The target is dpoa decarboxylase from Enterobacteriaceae.

Target sequence: MLKEDMFINNIHSRNQDRIHVKRVFDDISNKANRGCGLYYEIYQARLMRGIIEHTAKLKNSDANKLISYAASQGYEITEDRYNAAIKAEDECLAEITRAQ

Starting nanobody binder, numbered sequentially along the chain: QVQLQESGGGLVQAGGSLRLSCAASERIISTRSIGWFRQAPGREREFLAQIGKSGRLTYYAESVKDRTTISRDNAKNTVYLEMNNLNADDTGIYFCAAARTFLRIEPEEADYWGQGTQVTVSS

All structures and effects described here are computed predictions, and no binding was measured.

## Variant 1

Q: What does S54R do in the binder's CDR2 loop?

A: It is predicted to weaken binding. In the starting design, S54 hydrogen-bonds to target E79 through both backbone and side chain. Arginine complements glutamate in charge, but is probably too long to reproduce this close fit. The variant cannot be placed reliably on the target, so the start remains the incumbent, the best design so far.

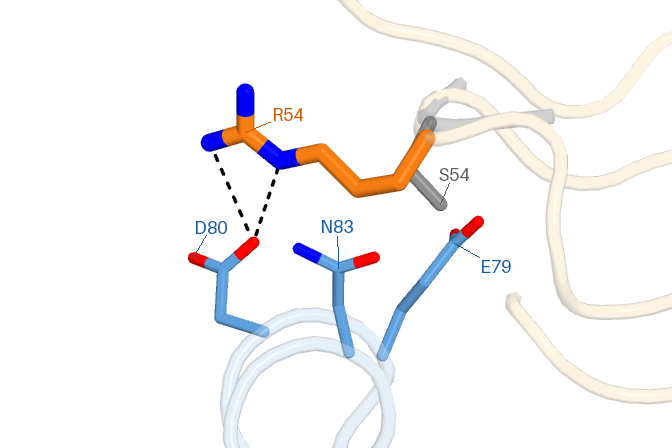
S54R near target E79, D80 and N83, with the old side chain gray, the new one orange and target residues blue. Only one of the repeated predictions is pictured each time, with dashes for its possible hydrogen bonds; the discussion ignores those that don't recur across predictions.

## Variant 2

Q: How does G52H/S54Y/L57R, all in CDR2, fare?

A: Predicted affinity decreases sharply. Binder G52 and S54 sit by target E79, while binder L57 rests against target I52 and E79. Two rings and a long, charged side chain may crowd this area, but no clear pose emerges and no single change can be blamed.

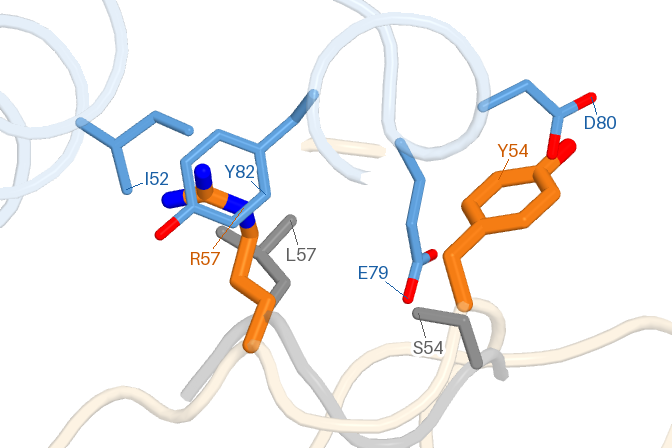
L57R and S54Y, overlaid on the incumbent's pose, near target I52, E79 and Y82.

## Variant 3

Q: What follows from K53Q/L57N/L103T, spanning CDR2 and CDR3?

A: The modelled interaction gets weaker, and the pose becomes uncertain. Binder K53 bonds to target E79 through its backbone, which glutamine could also do. The likelier cost is replacing both leucines with smaller polar residues, since binder L57 covers target I52 and binder L103 meets target N60, A63 and I67.

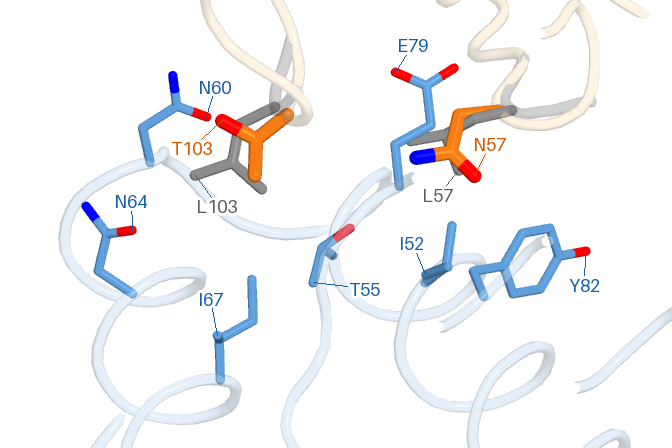
L57N and L103T, overlaid on the incumbent's pose, near target I52, N60, I67 and E79.

## Variant 4

Q: What is the effect of L103Y alone in CDR3?

A: This variant is a much poorer predicted binder. The leucine fits against target N60, A63 and I67, whereas the tyrosine version finds no dependable placement. With the surrounding loop as it stands, a longer, rigid ring may be hard to accommodate.

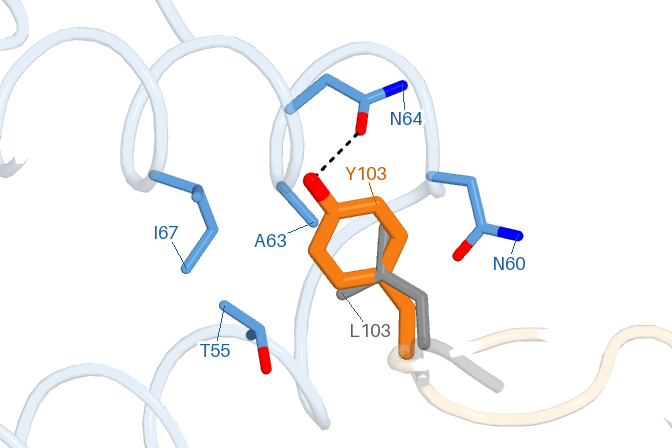
L103Y near target N60, A63 and I67.

## Variant 5

Q: What happens with R104Y/E106R/E109D in CDR3?

A: The combination is computed to be highly unfavorable. Binder R104 hydrogen-bonds to the backbone of target A56 and, through its own backbone, to target N60. Binder E106 lies against N60, and binder E109 grazes it. Losing arginine's hydrogen-bond donors and reversing a nearby charge could both matter, but the pose is too uncertain to say.

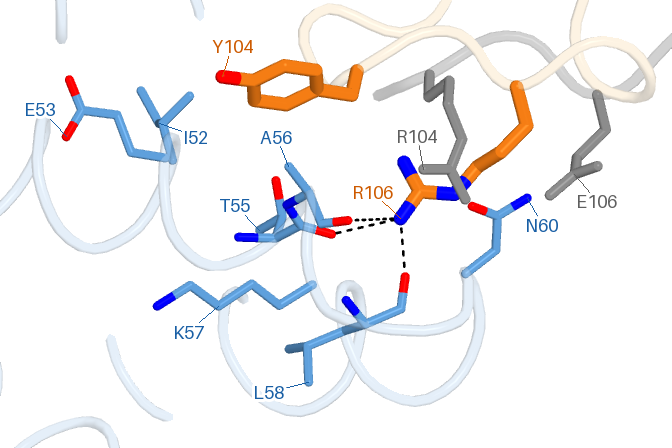
R104Y and E106R near target T55, A56 and N60.

## Variant 6

Q: What does R56G do in CDR2?

A: Predicted affinity increases, and this variant becomes the incumbent. The arginine lay against target N83 and hydrogen-bonded to it, while glycine only brushes target E79, Y82 and N83. Gains appear elsewhere: binder S54 now bonds to target N83, binder F102 reaches target I52, and binder E106 bonds to the backbone of target N60. Removing a long side chain plausibly lets the loops settle more comfortably, outweighing the lost bond.

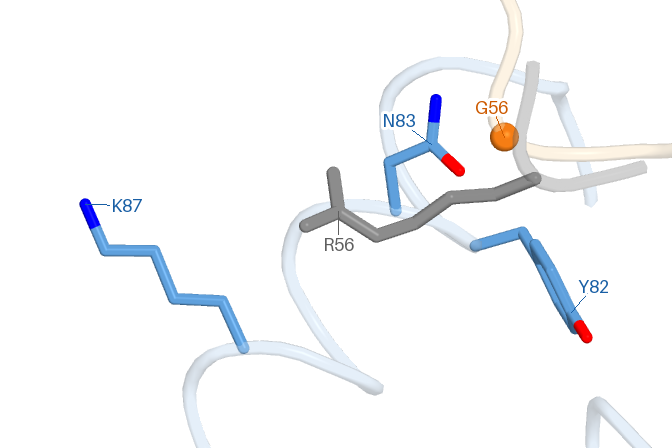
R56G near target Y82, N83 and K87.

## Variant 7

Q: With R56G carried forward, how does Y59K/L103K/E106Y perform?

A: The modelled interaction gets much weaker, with no reliable pose. In the incumbent, binder Y59 in CDR2 leans on target A56, binder L103 meets target T55, N60 and A63, and binder E106 bonds to the backbone of N60. The lysines bring charge to partly nonpolar surfaces, a possible penalty that cannot be separated from the loss of the glutamate.

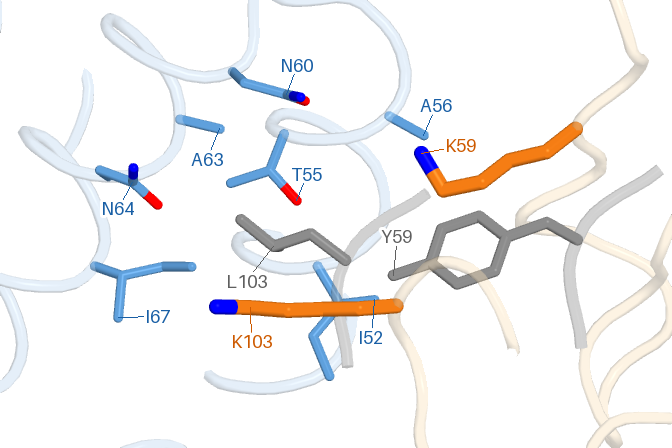
L103K and Y59K near target T55, A56, N60 and A63.

## Variant 8

Q: What comes of G52T in CDR2?

A: It is predicted to weaken binding. Binder G52 has only slight contact with target E79, yet threonine leaves the pose unresolved. Lost contacts hardly explain this. Glycine may provide clearance or backbone freedom that helps its neighbors reach E79.

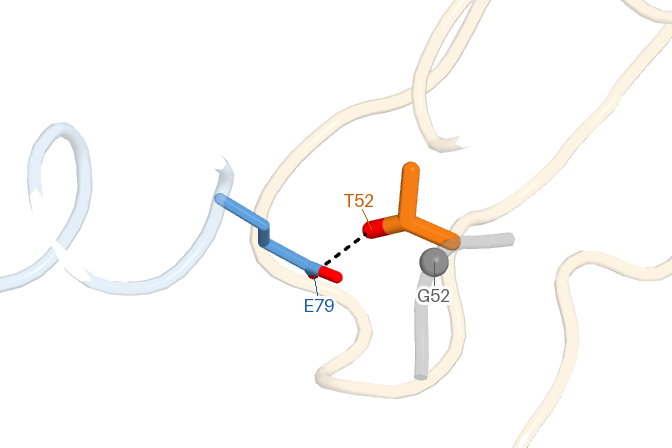
G52T beside target E79.

## Variant 9

Q: How does G52D/K53Y/L103N compare with the incumbent?

A: It is a far poorer predicted binder, with no well-defined placement. Aspartate at binder position 52 would put negative charge near target E79, just as neighboring K53, whose backbone bonds to E79, loses its positive charge. Asparagine also offers less nonpolar surface than binder L103 did to target T55 and A63. Any of these could contribute.

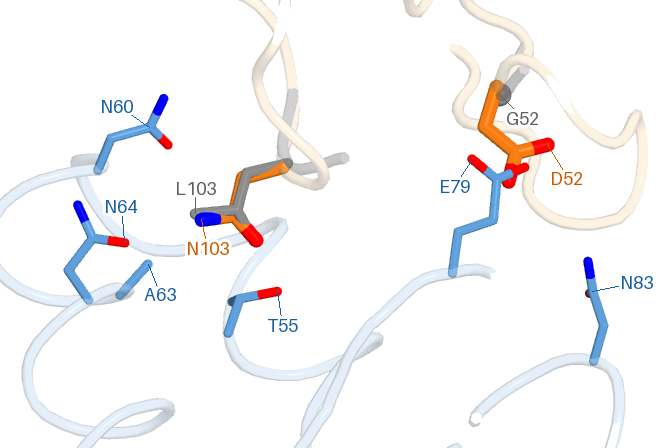
L103N and G52D, overlaid on the incumbent's pose, near target T55, N60, A63 and E79.

## Variant 10

Q: What does E109D do on its own in CDR3?

A: Predicted affinity is essentially unchanged, and the incumbent stays. Binder E109 hydrogen-bonds to target N60, while the shorter aspartate makes no lasting contact. That bond appears dispensable, which also suggests that the other changes caused the drop in variant 5.

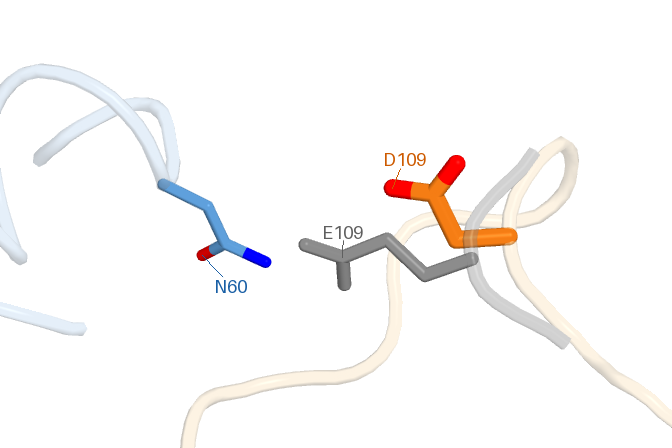
E109D beside target N60.

## Variant 11

Q: What results from S54T/Y59I/L103K?

A: These changes are predicted to weaken binding greatly, and the pose is unclear. Binder S54 bonds to target E79 and N83; threonine keeps the hydroxyl but adds a methyl group. Isoleucine replaces the binder ring resting on target A56, and lysine again brings charge toward target T55 and A63. L103K is shared with variant 7, making it a suspect, though neither variant isolates it.

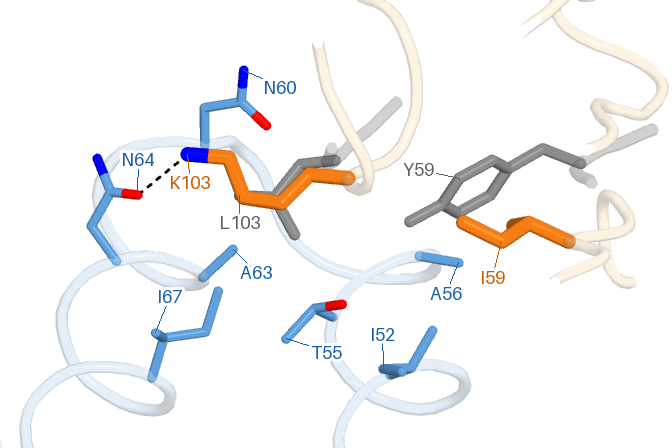
L103K and Y59I near target T55, A56, N60 and A63.

## Variant 12

Q: What is the effect of S33A/F102P/L103Y, spanning CDR1 and CDR3?

A: The modelled interaction gets much stronger, making this the new incumbent. The binder shifts on the target. Binder F102 contacted target I52, I67 and I77, whereas P102 rests on target T78. Binder position 103 leaves target T55, N60 and A63, and its tyrosine lies against target I67 and hydrogen-bonds to target E76. Binder position 33 has no persistent contact before or after.

Elsewhere, binder F47 meets target N60, binder G55 bonds through its backbone to target E79, and binder L57 reaches target I77. Binder Y59 moves from target A56 to I52, T55 and I67. Binder S54 loses its bond to target N83, and binder R104 loses its backbone bond to target N60.

L103Y alone was highly unfavorable in variant 4, so context matters. Proline may reshape CDR3 to suit the ring, but S33A and the inherited R56G could also contribute.

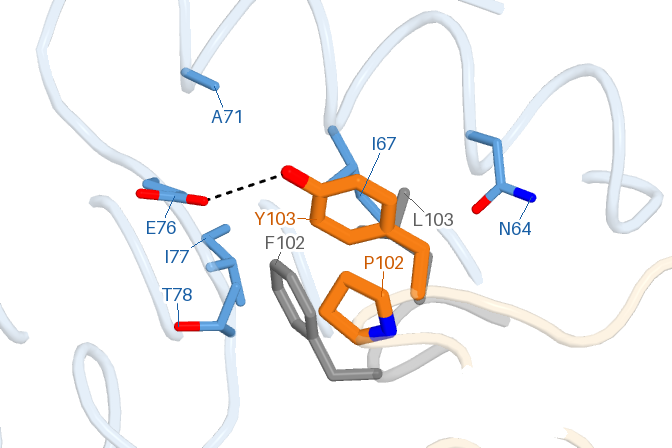
L103Y and F102P near target I67, E76 and T78, with the previous binder overlaid on the new pose.

## Variant 13

Q: Building on variant 12, how does K53Y/L57W/Y103F fare?

A: Predicted affinity decreases steeply, and no clear pose remains. Binder K53 and L57 both bond to target E79 through their backbones, and L57 nestles among target I52, I77, E79 and Y82. Larger rings may disrupt this fit. Phenylalanine at binder position 103 also lacks the hydroxyl for bonding to target E76. Their separate costs are unknown.

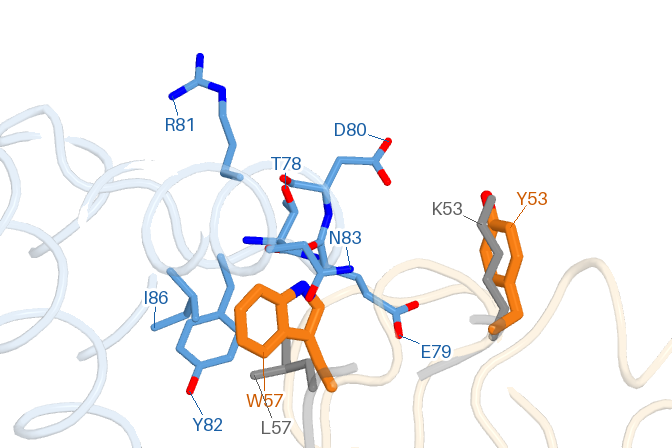
L57W and K53Y, overlaid on the incumbent's pose, near target T78, E79 and Y82.

## Variant 14

Q: What happens with Y59D in CDR2?

A: The change is computed to be strongly unfavorable. Binder Y59 covers target I52, T55 and I67, a largely nonpolar patch. The aspartate variant has no settled pose, probably because a short, charged side chain covers little of this surface and is costly to bury.

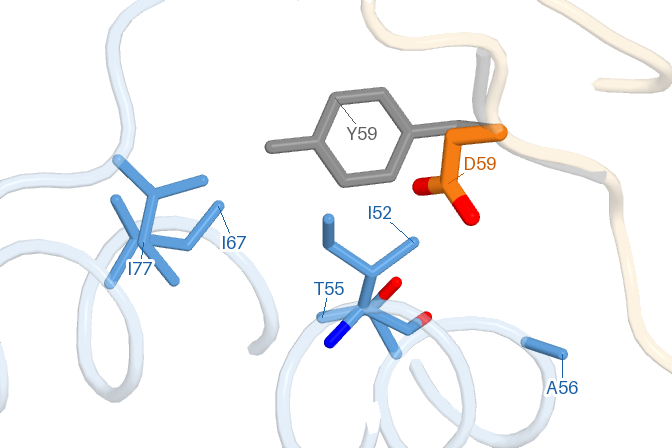
Y59D, overlaid on the incumbent's pose, near target I52, T55 and I67.

## Variant 15

Q: What does R104F do in CDR3?

A: It gives a much poorer predicted binder that cannot be placed reliably. Binder R104 hydrogen-bonds to the backbones of target T55 and L58 and the side chains of target T55 and N60. It also lies against target N60 and A63, and its backbone bonds to target N64. Phenylalanine has no side-chain donors, so it probably cannot sustain this network at the end of a target helix.

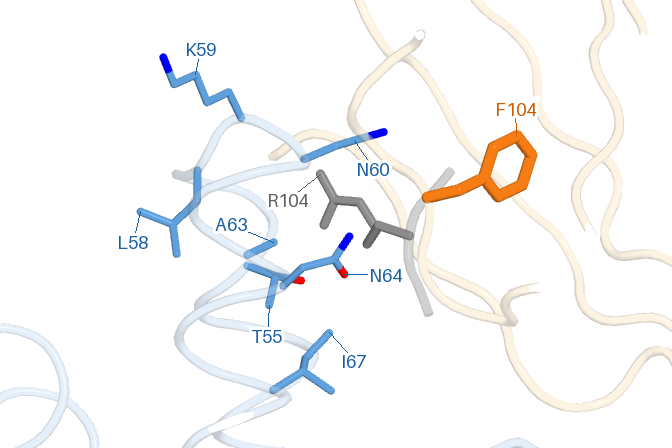
R104F, overlaid on the incumbent's pose, near target T55, L58, N60 and N64.

## Variant 16

Q: What comes of Y103V in CDR3?

A: The modelled interaction gets far weaker, and the pose is uncertain. Binder Y103 combines a ring against target I67 with a hydrogen bond to target E76. Valine is nonpolar but has neither the reach nor the hydroxyl, which likely explains the loss.

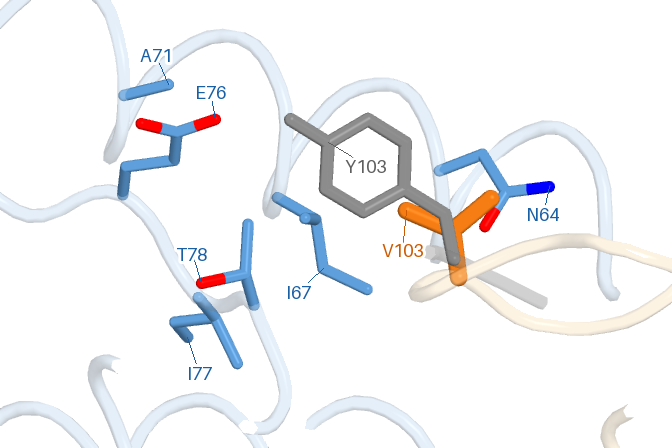
Y103V near target I67, E76 and I77.

## The overall best design

Variant 12, carrying S33A/R56G/F102P/L103Y, is a far better predicted binder than the start, and its interface is modelled with confidence.

Final sequence: QVQLQESGGGLVQAGGSLRLSCAASERIISTRAIGWFRQAPGREREFLAQIGKSGGLTYYAESVKDRTTISRDNAKNTVYLEMNNLNADDTGIYFCAAARTPYRIEPEEADYWGQGTQVTVSS

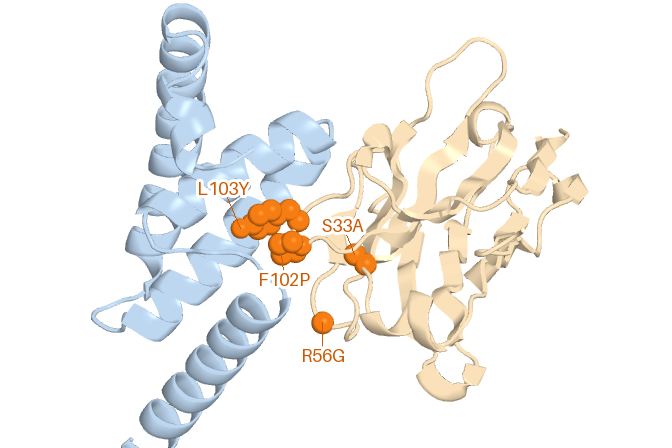
The final complex, with the target pale blue, the binder pale orange and side chains differing from the start as orange spheres.

## What the target wants

The predictions favor a compact CDR2 that surrounds target E79 with backbone hydrogen bonds from binder positions 53 to 57, helped by the S54 hydroxyl. Small residues suit binder positions 52, 54 and 56. Beside them, binder L57 and Y59 supply the nonpolar surface for target I52, I67, I77 and Y82.

In CDR3, the predictions favor tyrosine at 103 to span target I67 and E76, though only in the shifted pose that accompanies P102 and A33. They favor arginine at 104 for its hydrogen bonds around target T55, L58 and N60. Binder F47, E62, I105 and E106 add contacts along target A56 to N64, but none was changed alone.

The modelled results argue against crowding target E79, placing charge on the nonpolar patch, shrinking binder Y103 or replacing binder R104 with an aromatic ring.